Student: The target is a PTS EIIB type-3 domain-containing protein: MAKMDIVLCCAGGFSTTMLMDRIKQTIHESKALNDDDFTLKAIAADFLDQEVDHMDALIMGPQVAHKLESIKPLIEPRHIPYVIVDQDTYGKMDGATVLKQLLIAKRKADMAREAAGE

The starting design is a 90-residue minibinder: QPYHYFEDGVKIARSIGMSPEELAEQLKKFLRHKGGITYEMMLEEFRSMAEDPEERKDLEYLAEVLEKHGTDDPRLRRMLRALRRALREN

Computed backbone of the complex, before any changes:
């Protein structure tokens, strides 16, 4: 699997670090995934425009879901897969569900990129 | 203006039953990674939380955690000082 640089945009607080660690743990424990194929980095949504050329996937916390329409012009032309984490998943720190949803979104984005000849 | 660095995370940590040891380690990771969070920023957020009775309970719990598991790290000691001050001020 090619290297996947994941950006997390949440409220910029401690809970983002917790979720990121739970996703890292899910990757580490998976028999199908390798730690070396992933990086995870948390940034504030306001800095996303500076990161978009250096990332492969986006995870948005529920606290920033309202910013989706302003974020789409940055990520959709680049076919960057994204997940908006719902409140229940976030409140449980369910890293496995978040990662599963992201990998599904990645497959869809890869198909869209191929269809557009990118 | 109040900051929102800790409010949701402490509530979530309690809700999912995170051990005090893990909570202290996660806070240490956050403060190292984030950088730039000053004593004054922490104090302002804790003051805001202390005004709400439910959030005040989260602060009291956090103080207990840091008193037992946070004294070996200078960032957590600074956080504890801000936390204690906010709780004293009501």
């Amino acid at each position: 699997m090619a290297k996947m640089d994941i950006v997390l945009c949440c409220a910029g607080g401690f809970s983002t670090t917790m979720l990121m660690d739970r996703i890292k743990q899910t990757i580490h424990e998976s028999k199908a995934l390798n730690d070396d194929d992933f990086t995870l980095k948390a940034i504030a949504a306001d800095f996303l425009d500076q990161e978009v050329d250096h990332m492969d996937a986006l995870i948005m916390g529920p606290q920033v879901a309202h910013k989706l329409e302003s974020i789409k012009p940055l990520i959709e032309p680049r076919h960057i897969p994204y997940v908006i984490v719902d409140q229940d998943t976030y409140g449980k720190m369910d890293g496995a569900t978040v990662l599963k949803q992201l990998l599904i979104a990645k497959r869809k984005a890869d198909m869209a990129r191929e269809a557009a000849g990118e | 203006q109040p900051y929102h660095y800790f409010e949701d995370g402490v509530k979530i940590a309690r809700s999912i039953g995170m051990s005090p040891e893990e909570l202290a380690e996660q806070l240490k990771k956050f403060l190292r990674h984030k950088g730039g969070i000053t004593y004054e920023m922490m104090l302002e957020e804790f003051r805001s939380m202390a005004e709400d009775p439910e959030e005040r309970k989260d602060l009291e719990y956090l103080a207990e955690v840091l008193e037992k598991h946070g004294t070996d790290d200078p960032r957590l000691r600074r956080m504890l000082r801000a936390l204690r001050r906010a709780l004293r001020e009501n």

How does it sit?

Tutor: The binder's first helix lays Ile12 and Ile16 against the target's Tyr90 to Met93 stretch. Its second helix surrounds target Phe14 with Leu23, Gln26, Leu27 and Phe30, while binder Glu22 and Lys29 form salt bridges with target Arg22 and Asp21, respectively. A backbone hydrogen bond joins binder Tyr5 to target Phe14. All structures and binding effects here are computed predictions, not laboratory measurements.

Student: Binder Ile16 rests on target Lys92 and Met93, and binder Leu27 on target Phe14. What about mutating isoleucine 16 to glutamine and leucine 27 to aspartate?

Tutor: Computed binding goes down sharply. No reliable placement emerges. Burying a charge against an aromatic ring is probably costly, but either mutation could contribute.

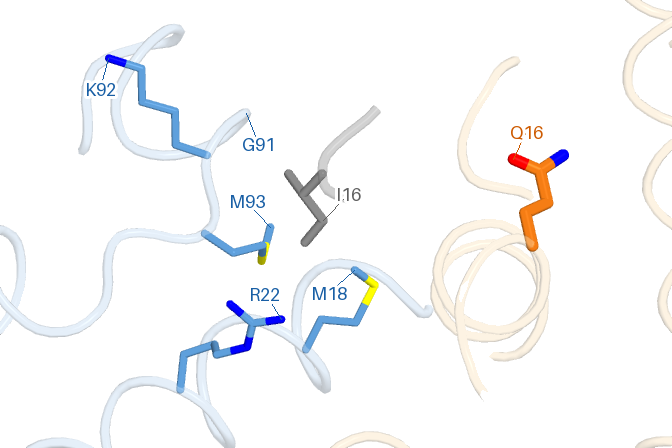
Isoleucine 16 to glutamine, overlaid on the earlier pose, with the old side chain gray, the new orange, and target residues including Lys92 and Met93 blue. Each close-up shows one of several predicted models, with close polar atoms joined by dashes; the text counts only contacts that most of the models share.

Student: Next come aspartate 8 to serine, lysine 29 to tyrosine and phenylalanine 30 to threonine. Asp8 grazes target Ser15 and Gln63, Lys29 pairs with target Asp21, and Phe30 covers target Gly13, Phe14 and Thr17.

Tutor: This candidate ranks far lower. Tyr29 reaches target Thr17, Met20 and Lys24, while Thr30 touches target Phe14 and hydrogen-bonds to Thr17. These contacts apparently cannot replace the salt bridge and broad aromatic cover.

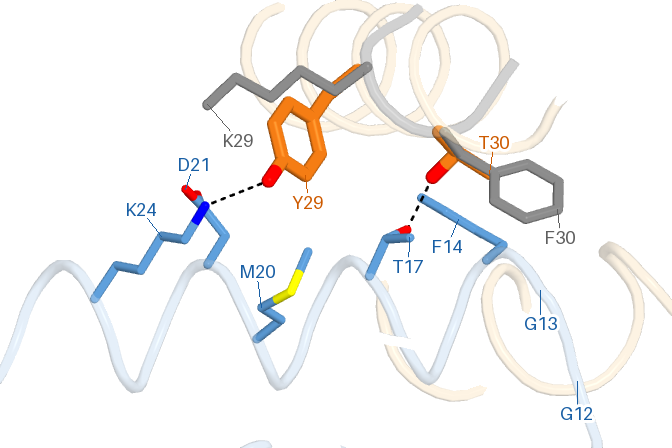
Phenylalanine 30 to threonine and lysine 29 to tyrosine, with target Phe14, Thr17, Asp21 and Lys24.

Student: And aspartate 8 to valine, isoleucine 12 to phenylalanine and lysine 34 to glycine? Asp8 lies near target Ser15, Ile12 nestles among target Met18, Tyr90, Gly91 and Met93, and Lys34 brushes target Gly12.

Tutor: It underperforms badly in silico, without a dependable pose. The ring may overfill Ile12's niche, though its effect is not isolated.

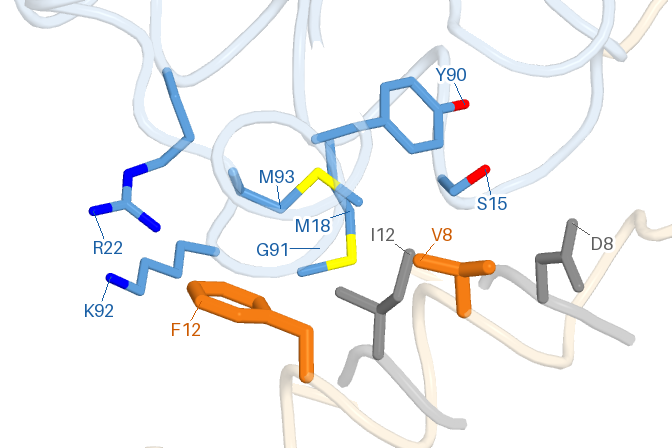
Isoleucine 12 to phenylalanine and aspartate 8 to valine, with target Ser15, Met18, Tyr90 and Met93.

Student: What about glutamate 25 to arginine, where the binder has no lasting target contact?

Tutor: Computed binding is about unchanged, so the starting sequence remains the working design. Arg25 finds no partner either. Binder Lys29 gains contact with target Thr17, while binder Glu22 loses its salt bridge.

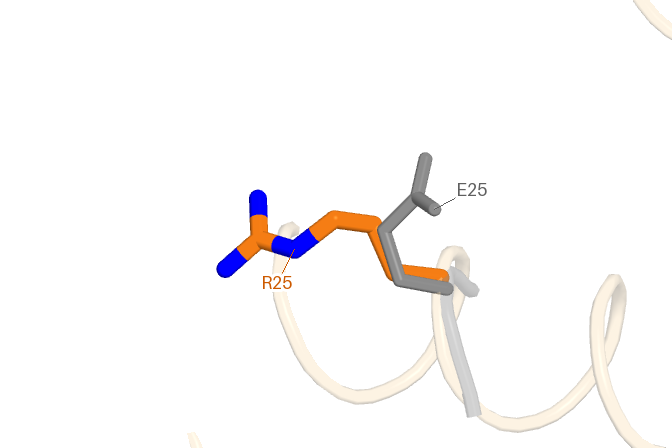
Glutamate 25 to arginine, with no target residue close enough to draw.

Student: And aspartate 8 to glutamate, given Asp8's faint contact with target Ser15 and Gln63?

Tutor: That ranks higher and becomes the working design. Glu8 lies against both residues and hydrogen-bonds to them. Its extra methylene probably brings the carboxylate within reach of their polar groups.

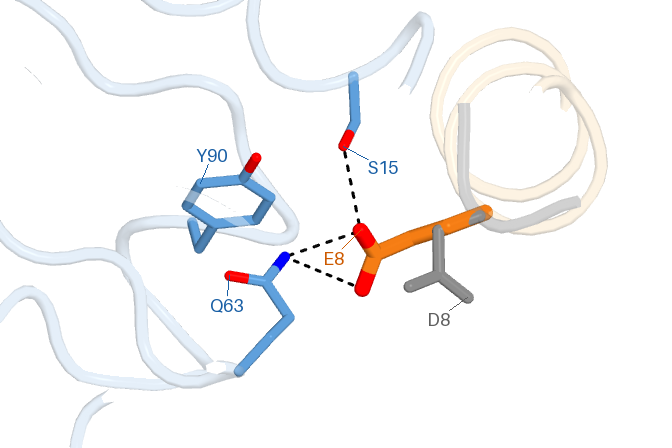
Aspartate 8 to glutamate, with target Ser15, Gln63 and Tyr90.

Student: Consider lysine 11 to alanine, isoleucine 16 to glutamine and proline 20 to arginine. Only Ile16 engages the target, at Lys92 and Met93.

Tutor: The predicted effect is strongly negative. Gln16 hydrogen-bonds to target Arg22 and the backbone of Gly91 and Lys92, but binder Met18 leaves target Met18. Polar bonds may be poor compensation for nonpolar packing here, although the other mutations could matter.

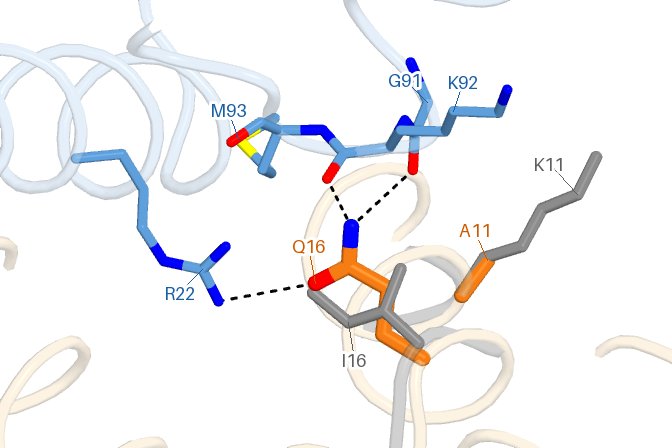
Isoleucine 16 to glutamine and lysine 11 to alanine, with target Arg22, Gly91, Lys92 and Met93.

Student: What of alanine 13 to leucine with methionine 18 to phenylalanine? Both binder residues meet target Met18, the alanine only lightly.

Tutor: The pair is predicted to destabilize the complex greatly. The binder's position becomes uncertain, perhaps because larger side chains crowd that methionine.

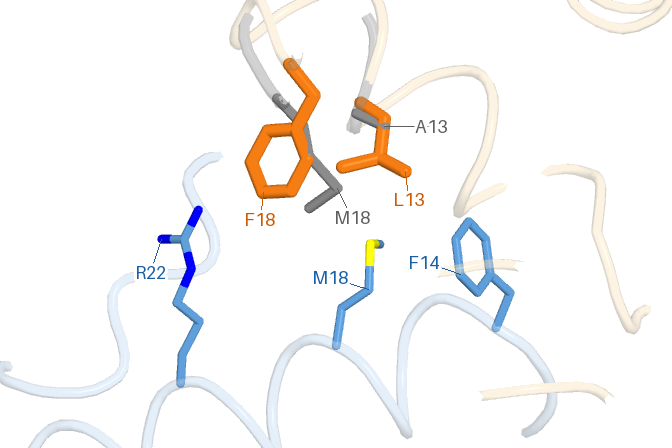
Methionine 18 to phenylalanine and alanine 13 to leucine, with target Phe14, Met18 and Arg22.

Student: And isoleucine 12 to valine, amid target Met18, Tyr90, Gly91 and Met93?

Tutor: Computed binding goes down steeply. Val12 keeps the other partners but loses Tyr90, and contacts shift at binder Glu8 and Gln26. Isoleucine's extra carbon seems important for filling this niche.

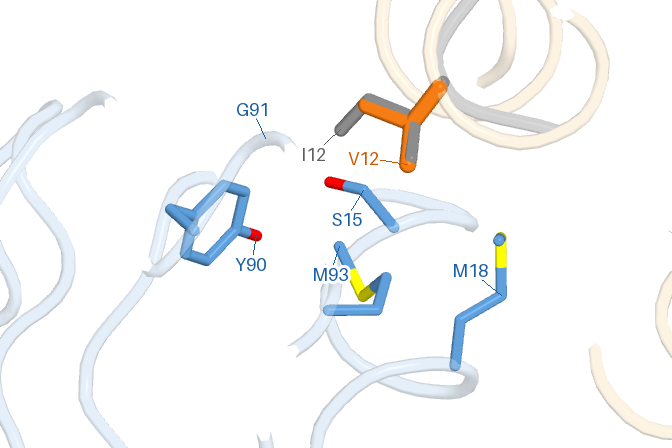
Isoleucine 12 to valine, with target Met18, Tyr90, Gly91 and Met93.

Student: Next are glutamate 8 to lysine, glutamate 22 to glutamine and phenylalanine 30 to glycine. Glu8 bonds to target Ser15 and Gln63, Glu22 pairs with target Arg22, and Phe30 covers the target's Phe14 patch.

Tutor: This candidate ranks much lower. Lys8 and Gln22 disengage, and Gly30 only skims target Thr17. All three losses plausibly contribute.

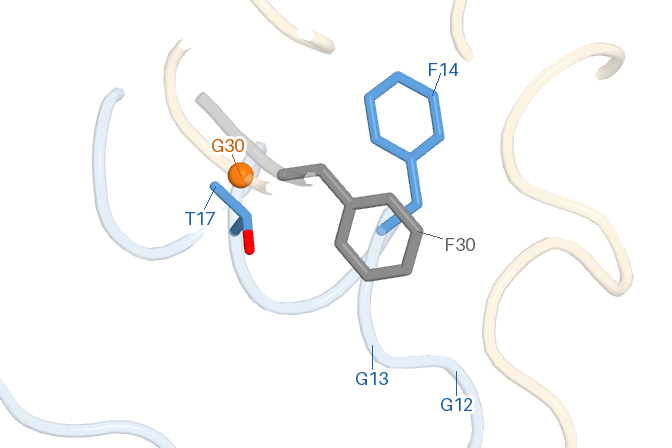
Phenylalanine 30 to glycine, with target Gly13, Phe14 and Thr17.

Student: How about alanine 13 to tyrosine and leucine 27 to phenylalanine? Ala13 grazes target Met18, and Leu27 presses on target Phe14.

Tutor: It underperforms severely in silico. With no trustworthy pose to inspect, crowding by the new rings is only a guess.

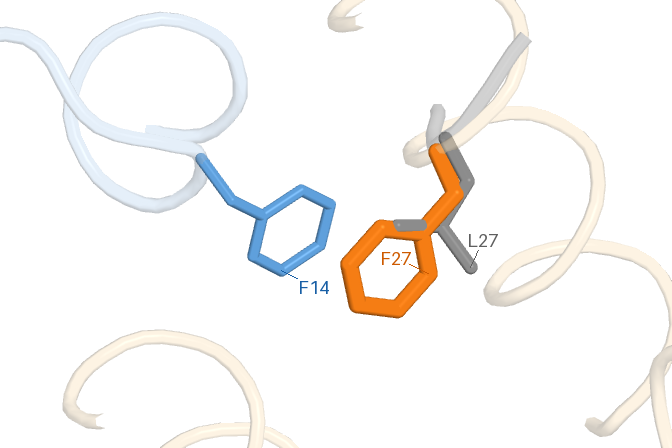
Leucine 27 to phenylalanine, with target Phe14.

Student: And proline 20 to glutamate with glutamine 26 to leucine? Pro20 has no regular target partner, while Gln26 touches target Phe14 and hydrogen-bonds to Asp21.

Tutor: Computed binding goes up, and both mutations join the working design. Leu26 gives up the hydrogen bond but contacts target Phe14, Asp21 and now Met18, plausibly extending the hydrophobic patch. Glu20 stays unengaged, though an indirect contribution is possible.

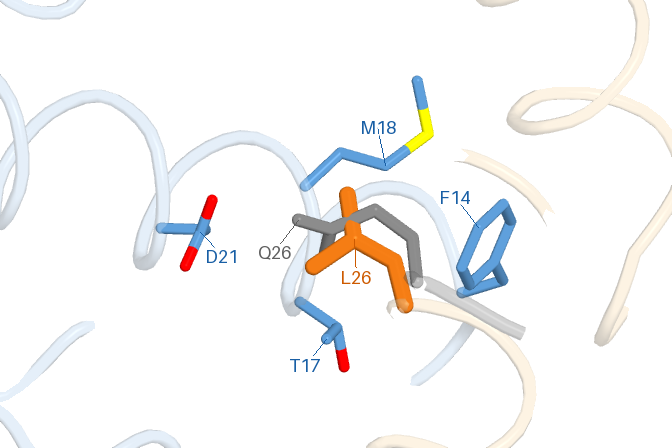
Glutamine 26 to leucine, with target Phe14, Met18 and Asp21.

Student: What does leucine 27 to glycine do, beside target Phe14?

Tutor: Its predicted effect is large and negative. Gly27 hardly reaches the ring, binder Phe6 and Val10 meet it instead, and binder Glu22 loses its salt bridge. Glycine probably leaves a cavity and loosens the helix.

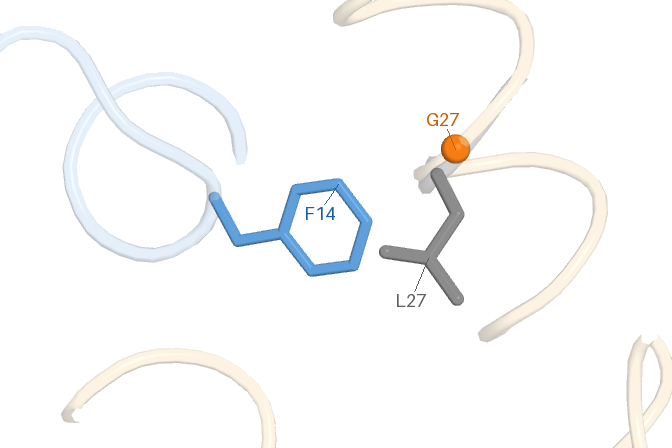
Leucine 27 to glycine, with target Phe14.

Student: Then glutamate 8 to tyrosine and alanine 13 to phenylalanine? Glu8 bonds to target Ser15 and Gln63, and Ala13 brushes target Met18.

Tutor: That ranks far lower. Tyr8 leans on Gln63 without either hydrogen bond, and Phe13 gains no contact. The lost bonds are a likely cause, though bulk at position 13 may also hurt.

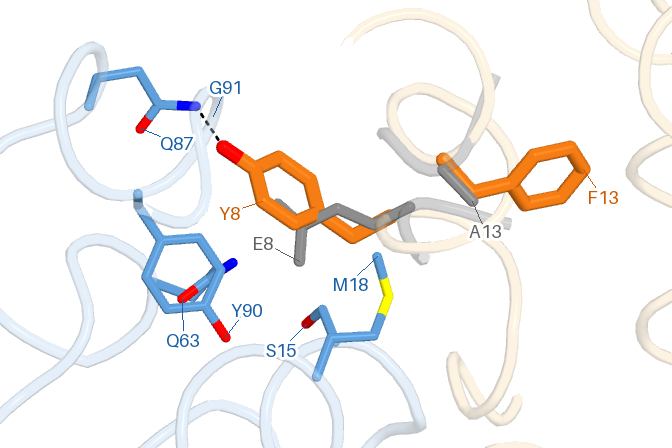
Glutamate 8 to tyrosine and alanine 13 to phenylalanine, with target Ser15, Met18 and Gln63.

Student: What about glutamine 1 to glycine, serine 19 to proline and glutamate 25 to arginine? None of these binder positions consistently touches the target.

Tutor: This candidate outperforms the working design in silico and replaces it. Arg25 now forms a salt bridge with target Asp21. That may help, but the same mutation was neutral earlier, so it might depend on Leu26 or a loop stiffened by Pro19. No single mutation can take the credit.

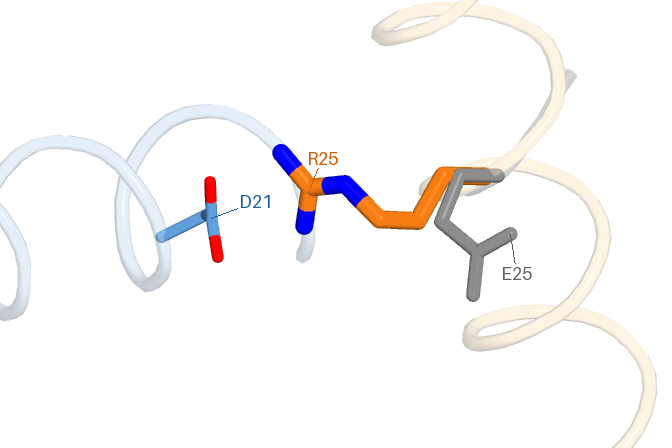
Glutamate 25 to arginine, with target Asp21.

Student: And glutamate 22 to glutamine alone? Glu22 pairs with target Arg22 but also sits near the negative target Asp21.

Tutor: It is predicted to destabilize the complex severely, leaving no convincing pose. The charge seems to matter, yet an earlier candidate lost that salt bridge without penalty, so the contacts don't fully explain this.

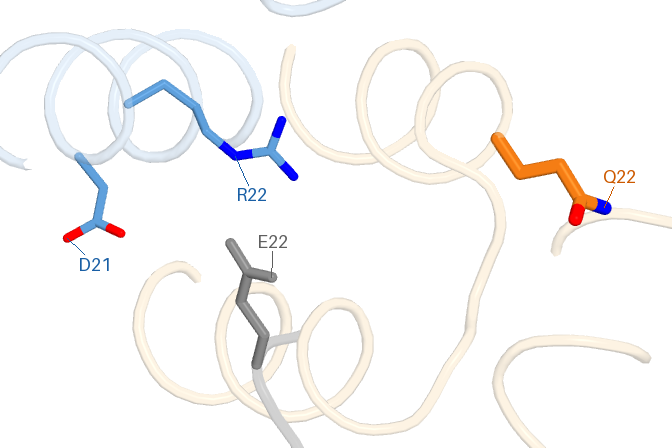
Glutamate 22 to glutamine, overlaid on the earlier pose, with target Asp21 and Arg22.

Student: How about lysine 34 to tyrosine, where the binder just reaches target Gly12?

Tutor: It ranks about level and is not kept. Tyr34 makes no persistent contact, suggesting a peripheral position.

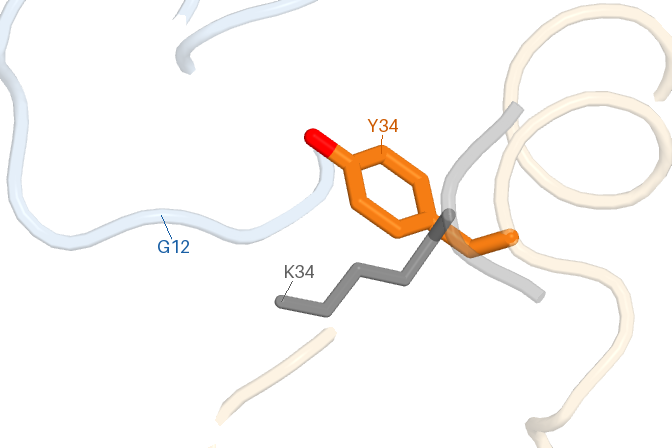
Lysine 34 to tyrosine, with target Gly12.

Student: Which design is best overall?

Tutor: The one carrying Gly1, Glu8, Pro19, Glu20, Arg25 and Leu26. It ranks far higher than the start and has a confidently predicted interface: GPYHYFEEGVKIARSIGMPEEELARLLKKFLRHKGGITYEMMLEEFRSMAEDPEERKDLEYLAEVLEKHGTDDPRLRRMLRALRRALREN

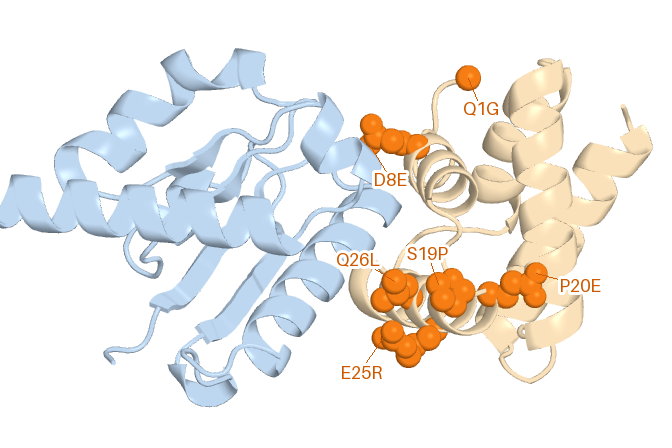
The final complex, with the target pale blue, the binder pale orange and side chains that differ from the start as orange spheres.

Student: What does this target want from a binder?

Tutor: The predictions favor a close hydrophobic fit around target Phe14, supplied by binder Leu23, Leu26, Leu27 and Phe30 alongside Tyr5's backbone hydrogen bond. They favor isoleucines at binder positions 12 and 16 against the target's Tyr90 to Met93 stretch, and binder Met18 against target Met18.

Around that core, they favor binder Glu8 reaching target Ser15 and Gln63, binder Glu22 facing target Arg22, and binder Arg25 and Lys29 pairing with target Asp21.

They argue most directly against shrinking binder Ile12 or Leu27 and neutralizing Glu22. Less certainly, because those mutations came in combinations, they disfavor extra bulk at binder positions 12, 13, 18 and 27, polar residues at 16 and 27, and losing the ring at 30.